# Editing a minibinder against a Geotrichum candidum Mob1-like protein

The target is a Geotrichum candidum protein similar to yeast MOB1, a component of the mitotic exit network.

Target sequence: MASLFQSFHGGRTRGTVSTKLTPTALSSSYSSDAGNTPLITNILRQYAEATLGAGSLQTAVLLPEGEDEHEWIAVHVHDFCNQINLLYGTITDFCVPYSSNGSTSCCCTRMMATDDYEYLWQDPQDPEYQRPTAMPARDYIDCLIAWCHGHLNNETIFPTQPGVSFSLQSLPVFKMMLKRLFRVYAHIYCHHFNQITELGLQPHLNTSLKHFVLFTRQFGLVDPAEFAPLQELITILLNDN

Starting binder, a 65-residue minibinder: KLSYREKMFENSIFLPILFAIFKVAAKSKSAKKYLKSILENALKYLSSGNPEIKEILEEFLKELE

Modelled complex:
């Protein structure tokens, strides 16, 4: 809780958090690193700059005219999974059940958000995890990512061919995937926010969560009670234009 | 007119995150491992939607080798 509040306010003003995605951060950072940068890296920078300035997230989550709602949800589930995997991937070295410096106060021996929220892994289709199982956070998140990838590669749940309709049975899977993916946001914010900030990824993590919350609200995909561990942060992010 | 996948990527911060991580990813072996897996999965889903993004992701996969 204390690190989460320090992260949101930074000991300064809340209005400066999202400026790292603004033109100032893009222009100065990129020019200093652009010496012998490959052409492909320059192309990626151009795409990244073009997408960061896209309009309101409230408008961006709306179903485009004429498009299928389940398909719109499916591509967003895939994208959120990718974003969360990228963000978590940057700090997995710190998400260990032991202290690298001999301290035990920072160990991720359990999958937690705040002290009131522990998540147990369960997968009825996995003989090892048929019952709710406590495990270190890194093990939990590895199971979750593998489980999500299994669904994303399942053509019955996520058809990839144009014109193939989504089954009504896909929606419960989308909802469960999003519910569990939120737990990764909660863990990162509660236990790894300092590492995210040192990497300069706080604006990206904040925008990713804001988009996730707005999208899941737009289509009724996640029970609002699931957001409880991060509710104060979410309230700030949604009020921060 | 943009396809729905292009509209999704227009408002996604996946590429901004990828760019930010690429600039600092050399400092974390765990990030490199996850990034390779993530790029491989993204290529499966994007292959029909945007060939320029596909080419960029393929070049990043080569640089991770």
């Amino acid at each position: 809780m204390a690190s989460l509040f320090q992260s949101f306010h930074g000991g300064r003003t809340r209005g400066t958090v999202s400026t790292k995605l603004t033109p100032t951060a893009l222009s100065s950072s990129y020019s200093s690193d652009a010496g012998n940068t490959p052409l492909i890296t320059n192309i990626l920078r151009q795409y990244a700059e073009a997408t960061l300035g896209a309009g309101s997230l409230q408008t961006a989550v709306l179903l485009p005219e004429g498009e299928d709602e389940h398909e719109w949800i499916a591509v967003h589930v895939h994208d959120f999974c990718n974003q969360i995997n990228l963000l978590y991937g940057t700090i997995t070295d710190f998400c260990v059940p032991y202290s690298s410096n001999g301290s035990t106060s920072c160990c991720c021996t359990r999958m937690m958000a705040t002290d009131d929220y522990e998540y147990l892994w369960q997968d009825p289709q996995d003989p090892e995890y048929q019952r709710p199982t406590a495990m270190p956070a890194r093990d939990y998140i590895d199971c979750l990512i593998a489980w999500c990838h299994g669904h994303l590669n399942n053509e019955t749940i996520f058809p990839t061919q144009p014109g193939v309709s989504f089954s009504l049975q896909s929606l419960p899977v989308f909802k469960m995937m999003l519910k569990r993916l939120f737990r990764v946001y909660a863990h990162i914010y509660c236990h790894h926010f300092n590492q995210i900030t040192e990497l300069g990824l706080q604006p990206h993590l904040n925008t990713s969560l804001k988009h996730f919350v707005l999208f899941t609200r737009q289509f009724g995909l996640v029970d609002p009670a699931e957001f409880a561990p991060l509710q104060e942060l979410i309230t700030i992010l949604l009020n921060d234009n | 007119k943009l396809s729905y996948r292009e509209k999704m990527f227009e408002n996604s911060i996946f590429l901004p995150i990828l760019f930010a991580i690429f600039k600092v990813a050399a400092k974390s072996k765990s990030a490199k491992k996850y990034l390779k897996s993530i790029l491989e999965n993204a290529l499966k889903y994007l292959s029909s939607g945007n060939p320029e993004i596909k080419e960029i992701l393929e070049e990043f996969l080569k640089e991770l080798e």

Nothing here is measured in a lab; every structure and outcome is a computed prediction.

## Helices 4 and 2

Does E59Q gain or lose affinity for the target? Neither; predicted affinity is about the same, and we keep the starting binder as the working design. E59, in binder helix 4, rests against target I40, which glutamine only grazes. Neither that contact nor the negative charge seems important.

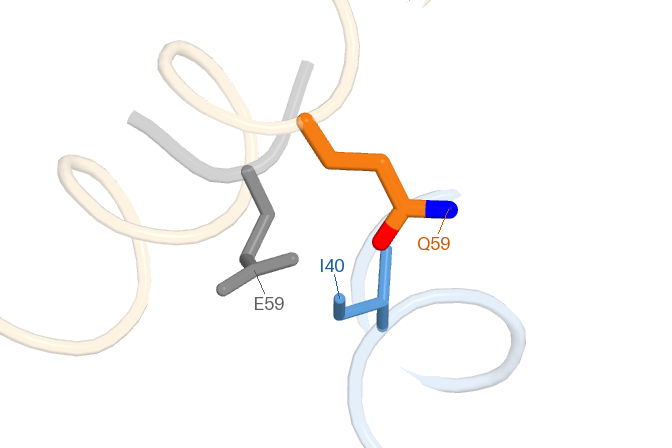
E59Q beside target I40, with the old side chain gray, the new one orange and target residues blue. Only one of the repeated predictions is pictured each time, with dashes for its possible hydrogen bonds; a bond that most other predictions lack is treated as absent in the text.

Is the binder improved by I21K? It appears not; predicted binding is far worse, and the edit is dropped. I21, in helix 2, nestles against target L86, T90 and L201. The lysine variant cannot be placed reliably on the target, plausibly because a charge is costly in this largely hydrophobic patch.

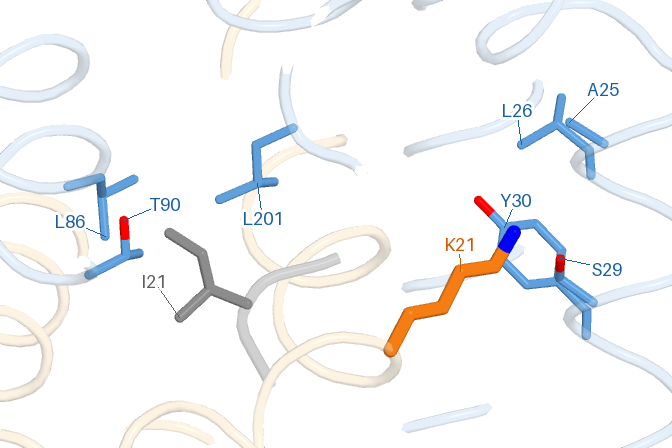
I21K laid onto the earlier pose, near target L86, T90 and L201.

## Helix 1 and the middle of the interface

M8A: good idea or bad idea for binding? Good idea; predicted affinity rises, and this becomes the working design. In helix 1, methionine lies against target V75, H76 and D79. Alanine touches W72 and V75, and as the binder shifts, its K7 also reaches W72. A smaller side chain may let the helix settle more comfortably.

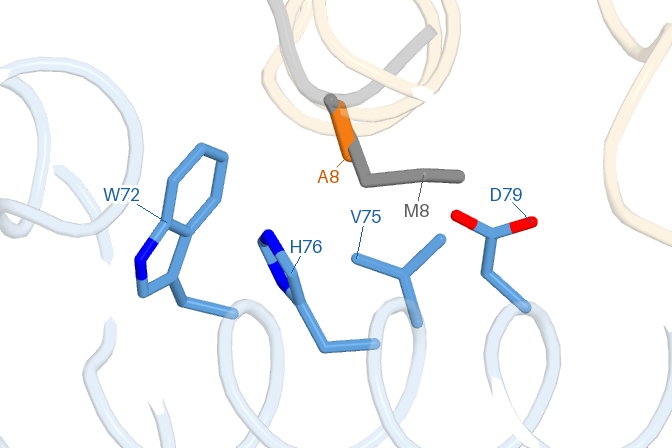
M8A with target W72, V75, H76 and D79.

Is I17L worth synthesizing for tighter binding? Probably not; predicted binding looks about the same, so I17 stays. This helix 2 isoleucine contacts target Q83, L86, L87 and H204, and leucine keeps all but Q83. The site apparently accepts either hydrophobic shape.

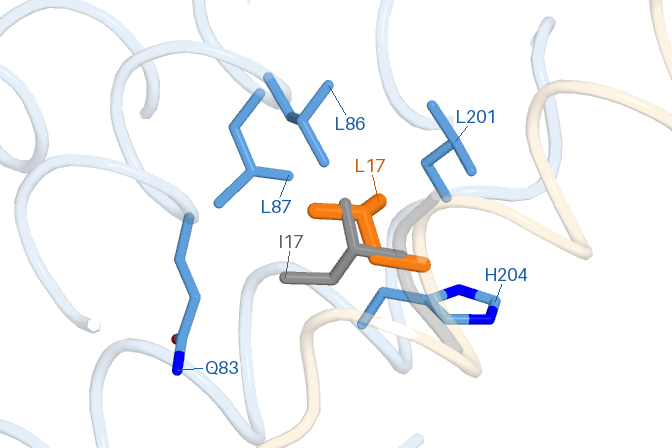
I17L with target Q83, L86, L87 and H204.

Does A8L gain or lose affinity? It is predicted to lose affinity, so alanine stays. Leucine trades target W72 and V75 for D79, while binder K7 and N11 lose their contacts with target P64 and A60, respectively. Added bulk seems to dislodge helix 1.

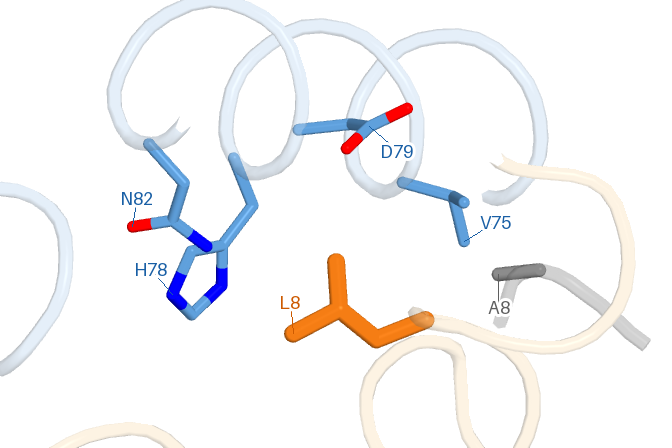
A8L near target V75, H78 and D79, with the old binder laid onto the new pose.

## Helices 1 and 3

Is the binder improved by Y4R+Y34V? It appears not; modelled binding worsens, and neither edit is kept. In helix 1, Y4 lies across target E67, E71, W72 and V75, whereas arginine holds only E71, with a salt bridge. In helix 3, Y34 touches target G89 and T92 and hydrogen-bonds to D142, while valine finds no lasting partner. Either loss could be responsible.

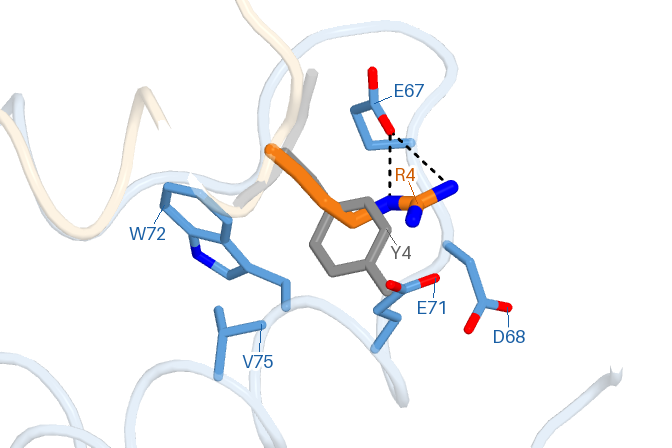
Y4R with target E67, E71, W72 and V75.

Is A8R a good idea or a bad one? A bad one; predicted binding drops, and we keep A8. Arginine retains target V75 but loses W72, and binder K7 slips off P64 and W72. A new salt bridge from binder R5 to target E71 seems not to compensate. Methionine, leucine and arginine all trail alanine here, suggesting that position 8 has little room.

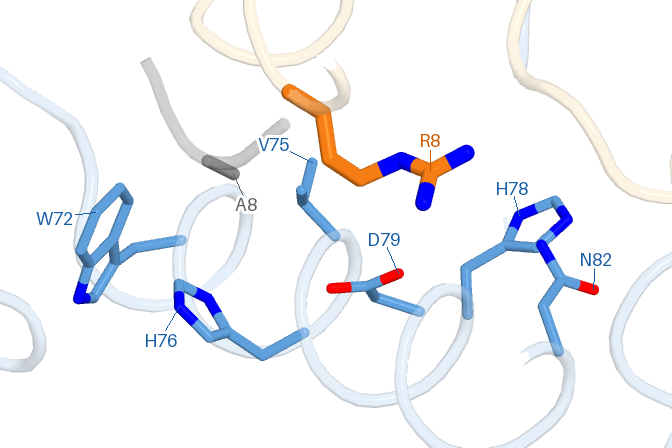
A8R with target W72, V75 and D79.

Would S37L be worth making for tighter binding? Probably not; the prediction hardly moves, and serine stays. S37, in helix 3, merely brushes target H149, and leucine makes no consistent contact. A hydrophobic group presumably gains little without a surface to cover.

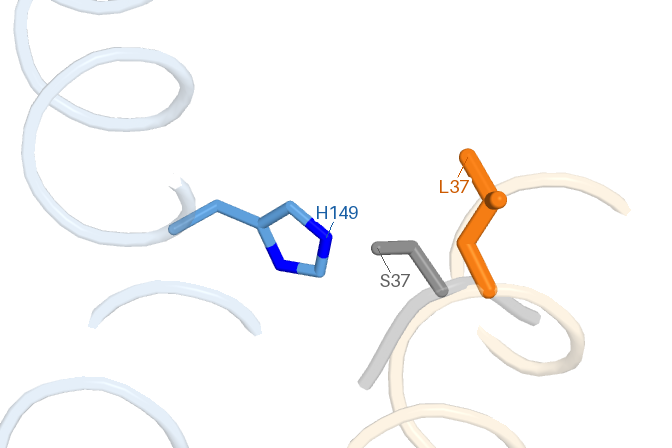
S37L near target H149.

Does Y4R+A31G gain or lose affinity? It loses a great deal in the prediction, and both edits are discarded. R4 forms a salt bridge with target E71, touches F166 and hydrogen-bonds to the backbone of P159 and V164, but gives up the tyrosine's contacts with E67, W72 and V75. Binder position 31 only skims target G89 with either residue. Glycine may destabilize helix 3, though we cannot separate the two effects.

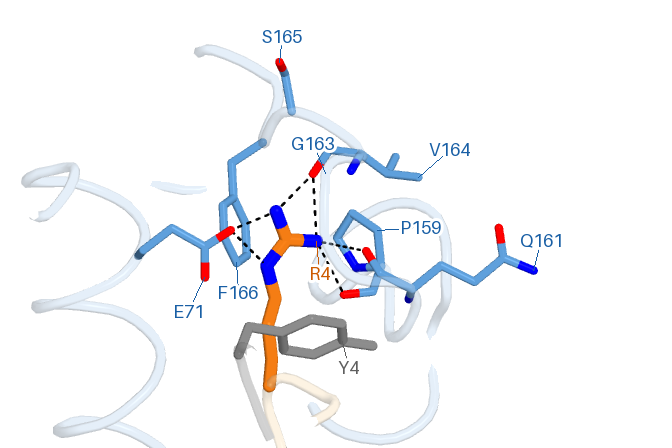
Y4R near target E71, P159, V164 and F166, with the old binder laid onto the new pose.

Does N41E improve the binder? It appears not; predicted binding is little changed, so N41 remains. This helix 3 asparagine lightly touches target H78 and N82, while glutamate hydrogen-bonds to H78. Binder Y4 also moves from target E67 and W72 toward A74, H78 and F158, so gains and losses may cancel.

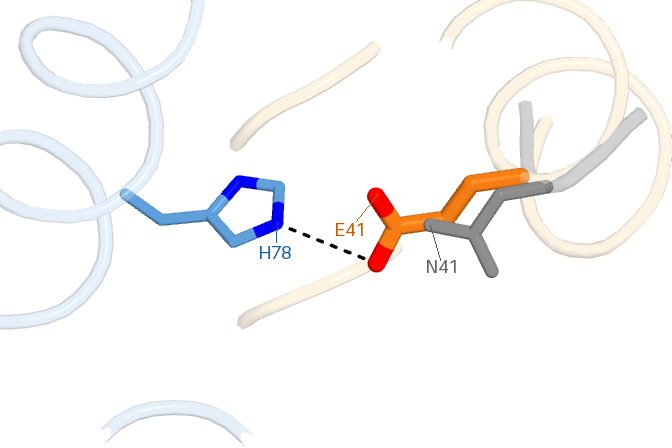
N41E beside target H78, with the old binder laid onto the new pose.

## The surface around target H78 and N82

What about F9Y+I53V, good idea or bad? Good idea; computed affinity rises, and both edits enter the working design. Neither original residue holds a stable contact with the target. Now Y9, in helix 1, rests on target H78 and hydrogen-bonds to N82, while V53, in helix 4, meets target Y47. The binder also shifts, bringing its Y4 against target A74. This step alone cannot divide the credit.

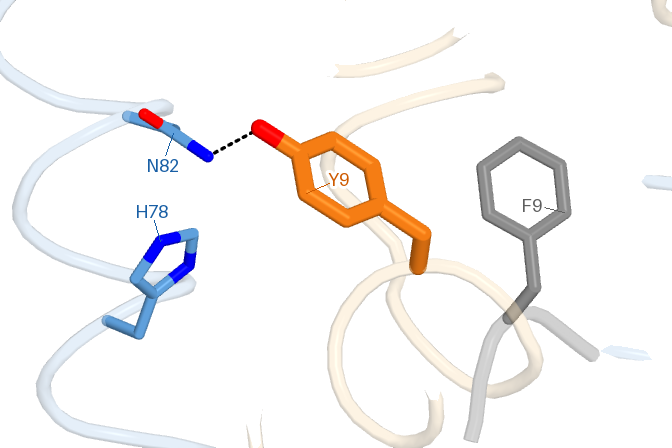
F9Y with target H78 and N82, the old binder laid onto the new pose.

Is Y9F worth synthesizing for tighter binding? No, it is predicted to bind far worse, and Y9 stays. With V53 still present, removing just the hydroxyl costs both the hydrogen bond to target N82 and the contact with H78. This isolates the tyrosine's contribution in this design: its hydroxyl probably anchors the ring against a polar surface.

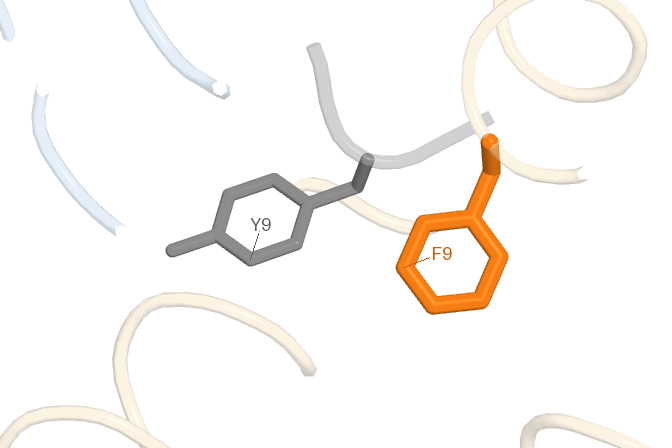
Y9F, with the old binder laid onto the new pose and no target residue close enough to draw.

## Helix 1 and the near end of helix 2

Does Y4R on its own gain or lose affinity? Predicted affinity falls sharply, so we retain tyrosine. Y4 now sits between target E71, A74, V75 and H78 on a helix and F158, P159, T160 and F166 on a loop. Arginine keeps E71 and F166, adding a salt bridge and backbone hydrogen bonds, but loses the rest of that packing. Those polar bonds seem a poor substitute for a well-enclosed ring.

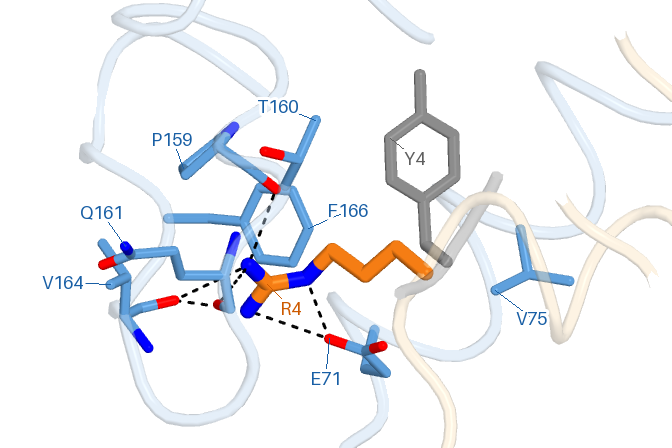
Y4R with target E71, V75, P159, T160 and F166.

Is the binder improved by I13V? It appears so in the prediction, and the working design takes V13. At the start of helix 2, isoleucine touches target T51, Q83 and H211. Valine gives up T51, keeps the others, and its backbone hydrogen-bonds to target D79. Binder P16 picks up T51, and F19 and A20 reach target Y47 and L26, respectively. Trimming one carbon may let the helix seat better.

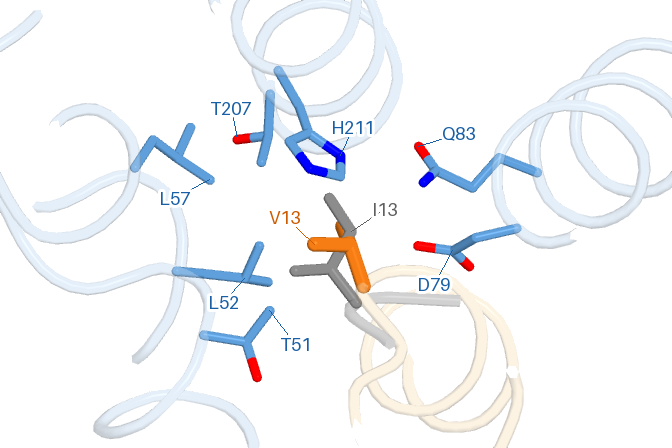
I13V with target T51, D79, Q83 and H211.

Y4W+F60I: good or bad for binding? Bad; modelled binding drops steeply, and neither edit is carried forward. Tryptophan preserves most of the tyrosine's neighbors and hydrogen-bonds to the target's P159 backbone, but binder Y9 loses its bond to N82. In helix 4, F60 lies against target Y30, a contact isoleucine fails to maintain. The larger ring may disturb helix 1, the lost aromatic contact may matter, or both.

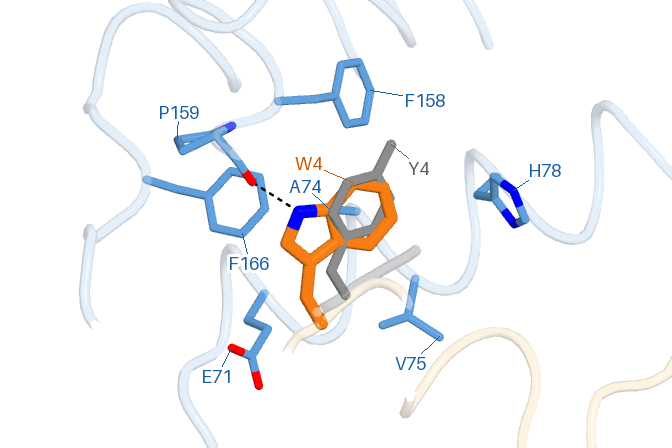
Y4W with target E71, V75, H78, F158, P159 and F166.

With V13 in place, is Y4R worth making? No, predicted binding is again far worse, and Y4 stays. Of the tyrosine's pocket, arginine keeps only target E71, with a salt bridge. Binder Y9 leaves H78, and V13 loses its backbone bond to D79, suggesting that the ring at position 4 helps position residues farther along the binder.

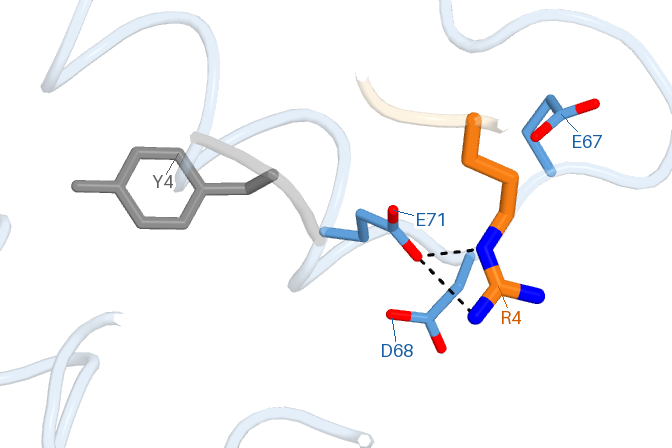
Y4R near target E67, D68 and E71, with the old binder laid onto the new pose.

Does Y4R+P16G gain or lose affinity? It is predicted to lose heavily, and the working design stands. R4 reaches target E71, V75, F166 and the loop backbone, but binder Y9 loses its bond to N82. In helix 2, P16 fits against target Y47, T51 and L52, whereas glycine only brushes A48. Losing proline's packing and rigidity could hurt, but Y4R is already damaging alone, so the cost of P16G is unknown.

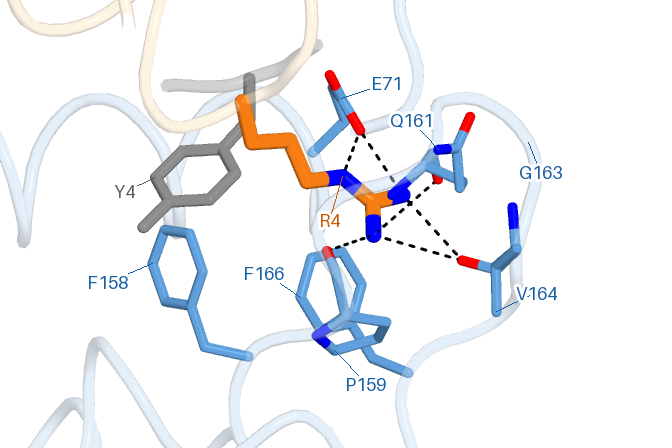
Y4R with target E71, F158, P159, V164 and F166.

## What the target wants

The best design carries M8A+F9Y+I13V+I53V. It is predicted to bind far better than the starting binder, with a confidently modelled interface.

Final sequence: KLSYREKAYENSVFLPILFAIFKVAAKSKSAKKYLKSILENALKYLSSGNPEVKEILEEFLKELE

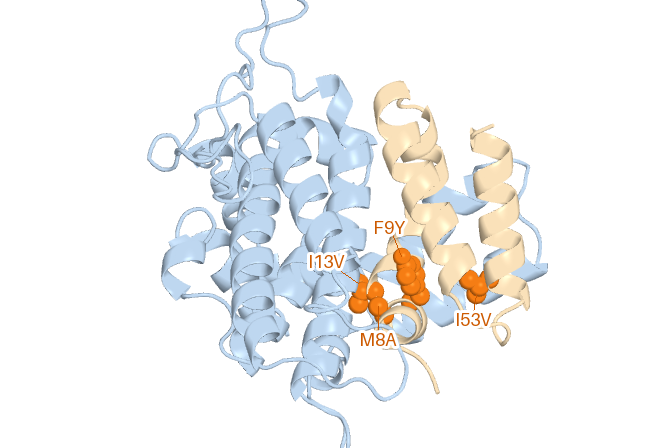
The final complex, with the target pale blue, the binder pale orange and the side chains that differ from the start as orange spheres.

In binder helix 1, the predictions favor tyrosine at 4, between the target's V75 helix and F158 loop, a small alanine at 8, and tyrosine at 9, whose hydroxyl reaches target N82.

In helix 2, they favor a compact valine at 13, isoleucine or leucine at 17, and hydrophobic I21 against target L86 and L201. Binder F14 and L18 also cover target L86, while L15, P16 and F19 meet Y47. Farther along, binder S28 and S30 hydrogen-bond to target D93, Y34 bonds to D142, and V53 and F60 touch Y47 and Y30, respectively, although none of these supporting contacts is tested by a single edit.

The predictions argue against bulk at binder position 8, lysine at 21, removing the hydroxyl at 9, and exchanging the ring at 4 for arginine, even when it forms a salt bridge. The edits tried at peripheral positions 37, 41 and 59 make little predicted difference.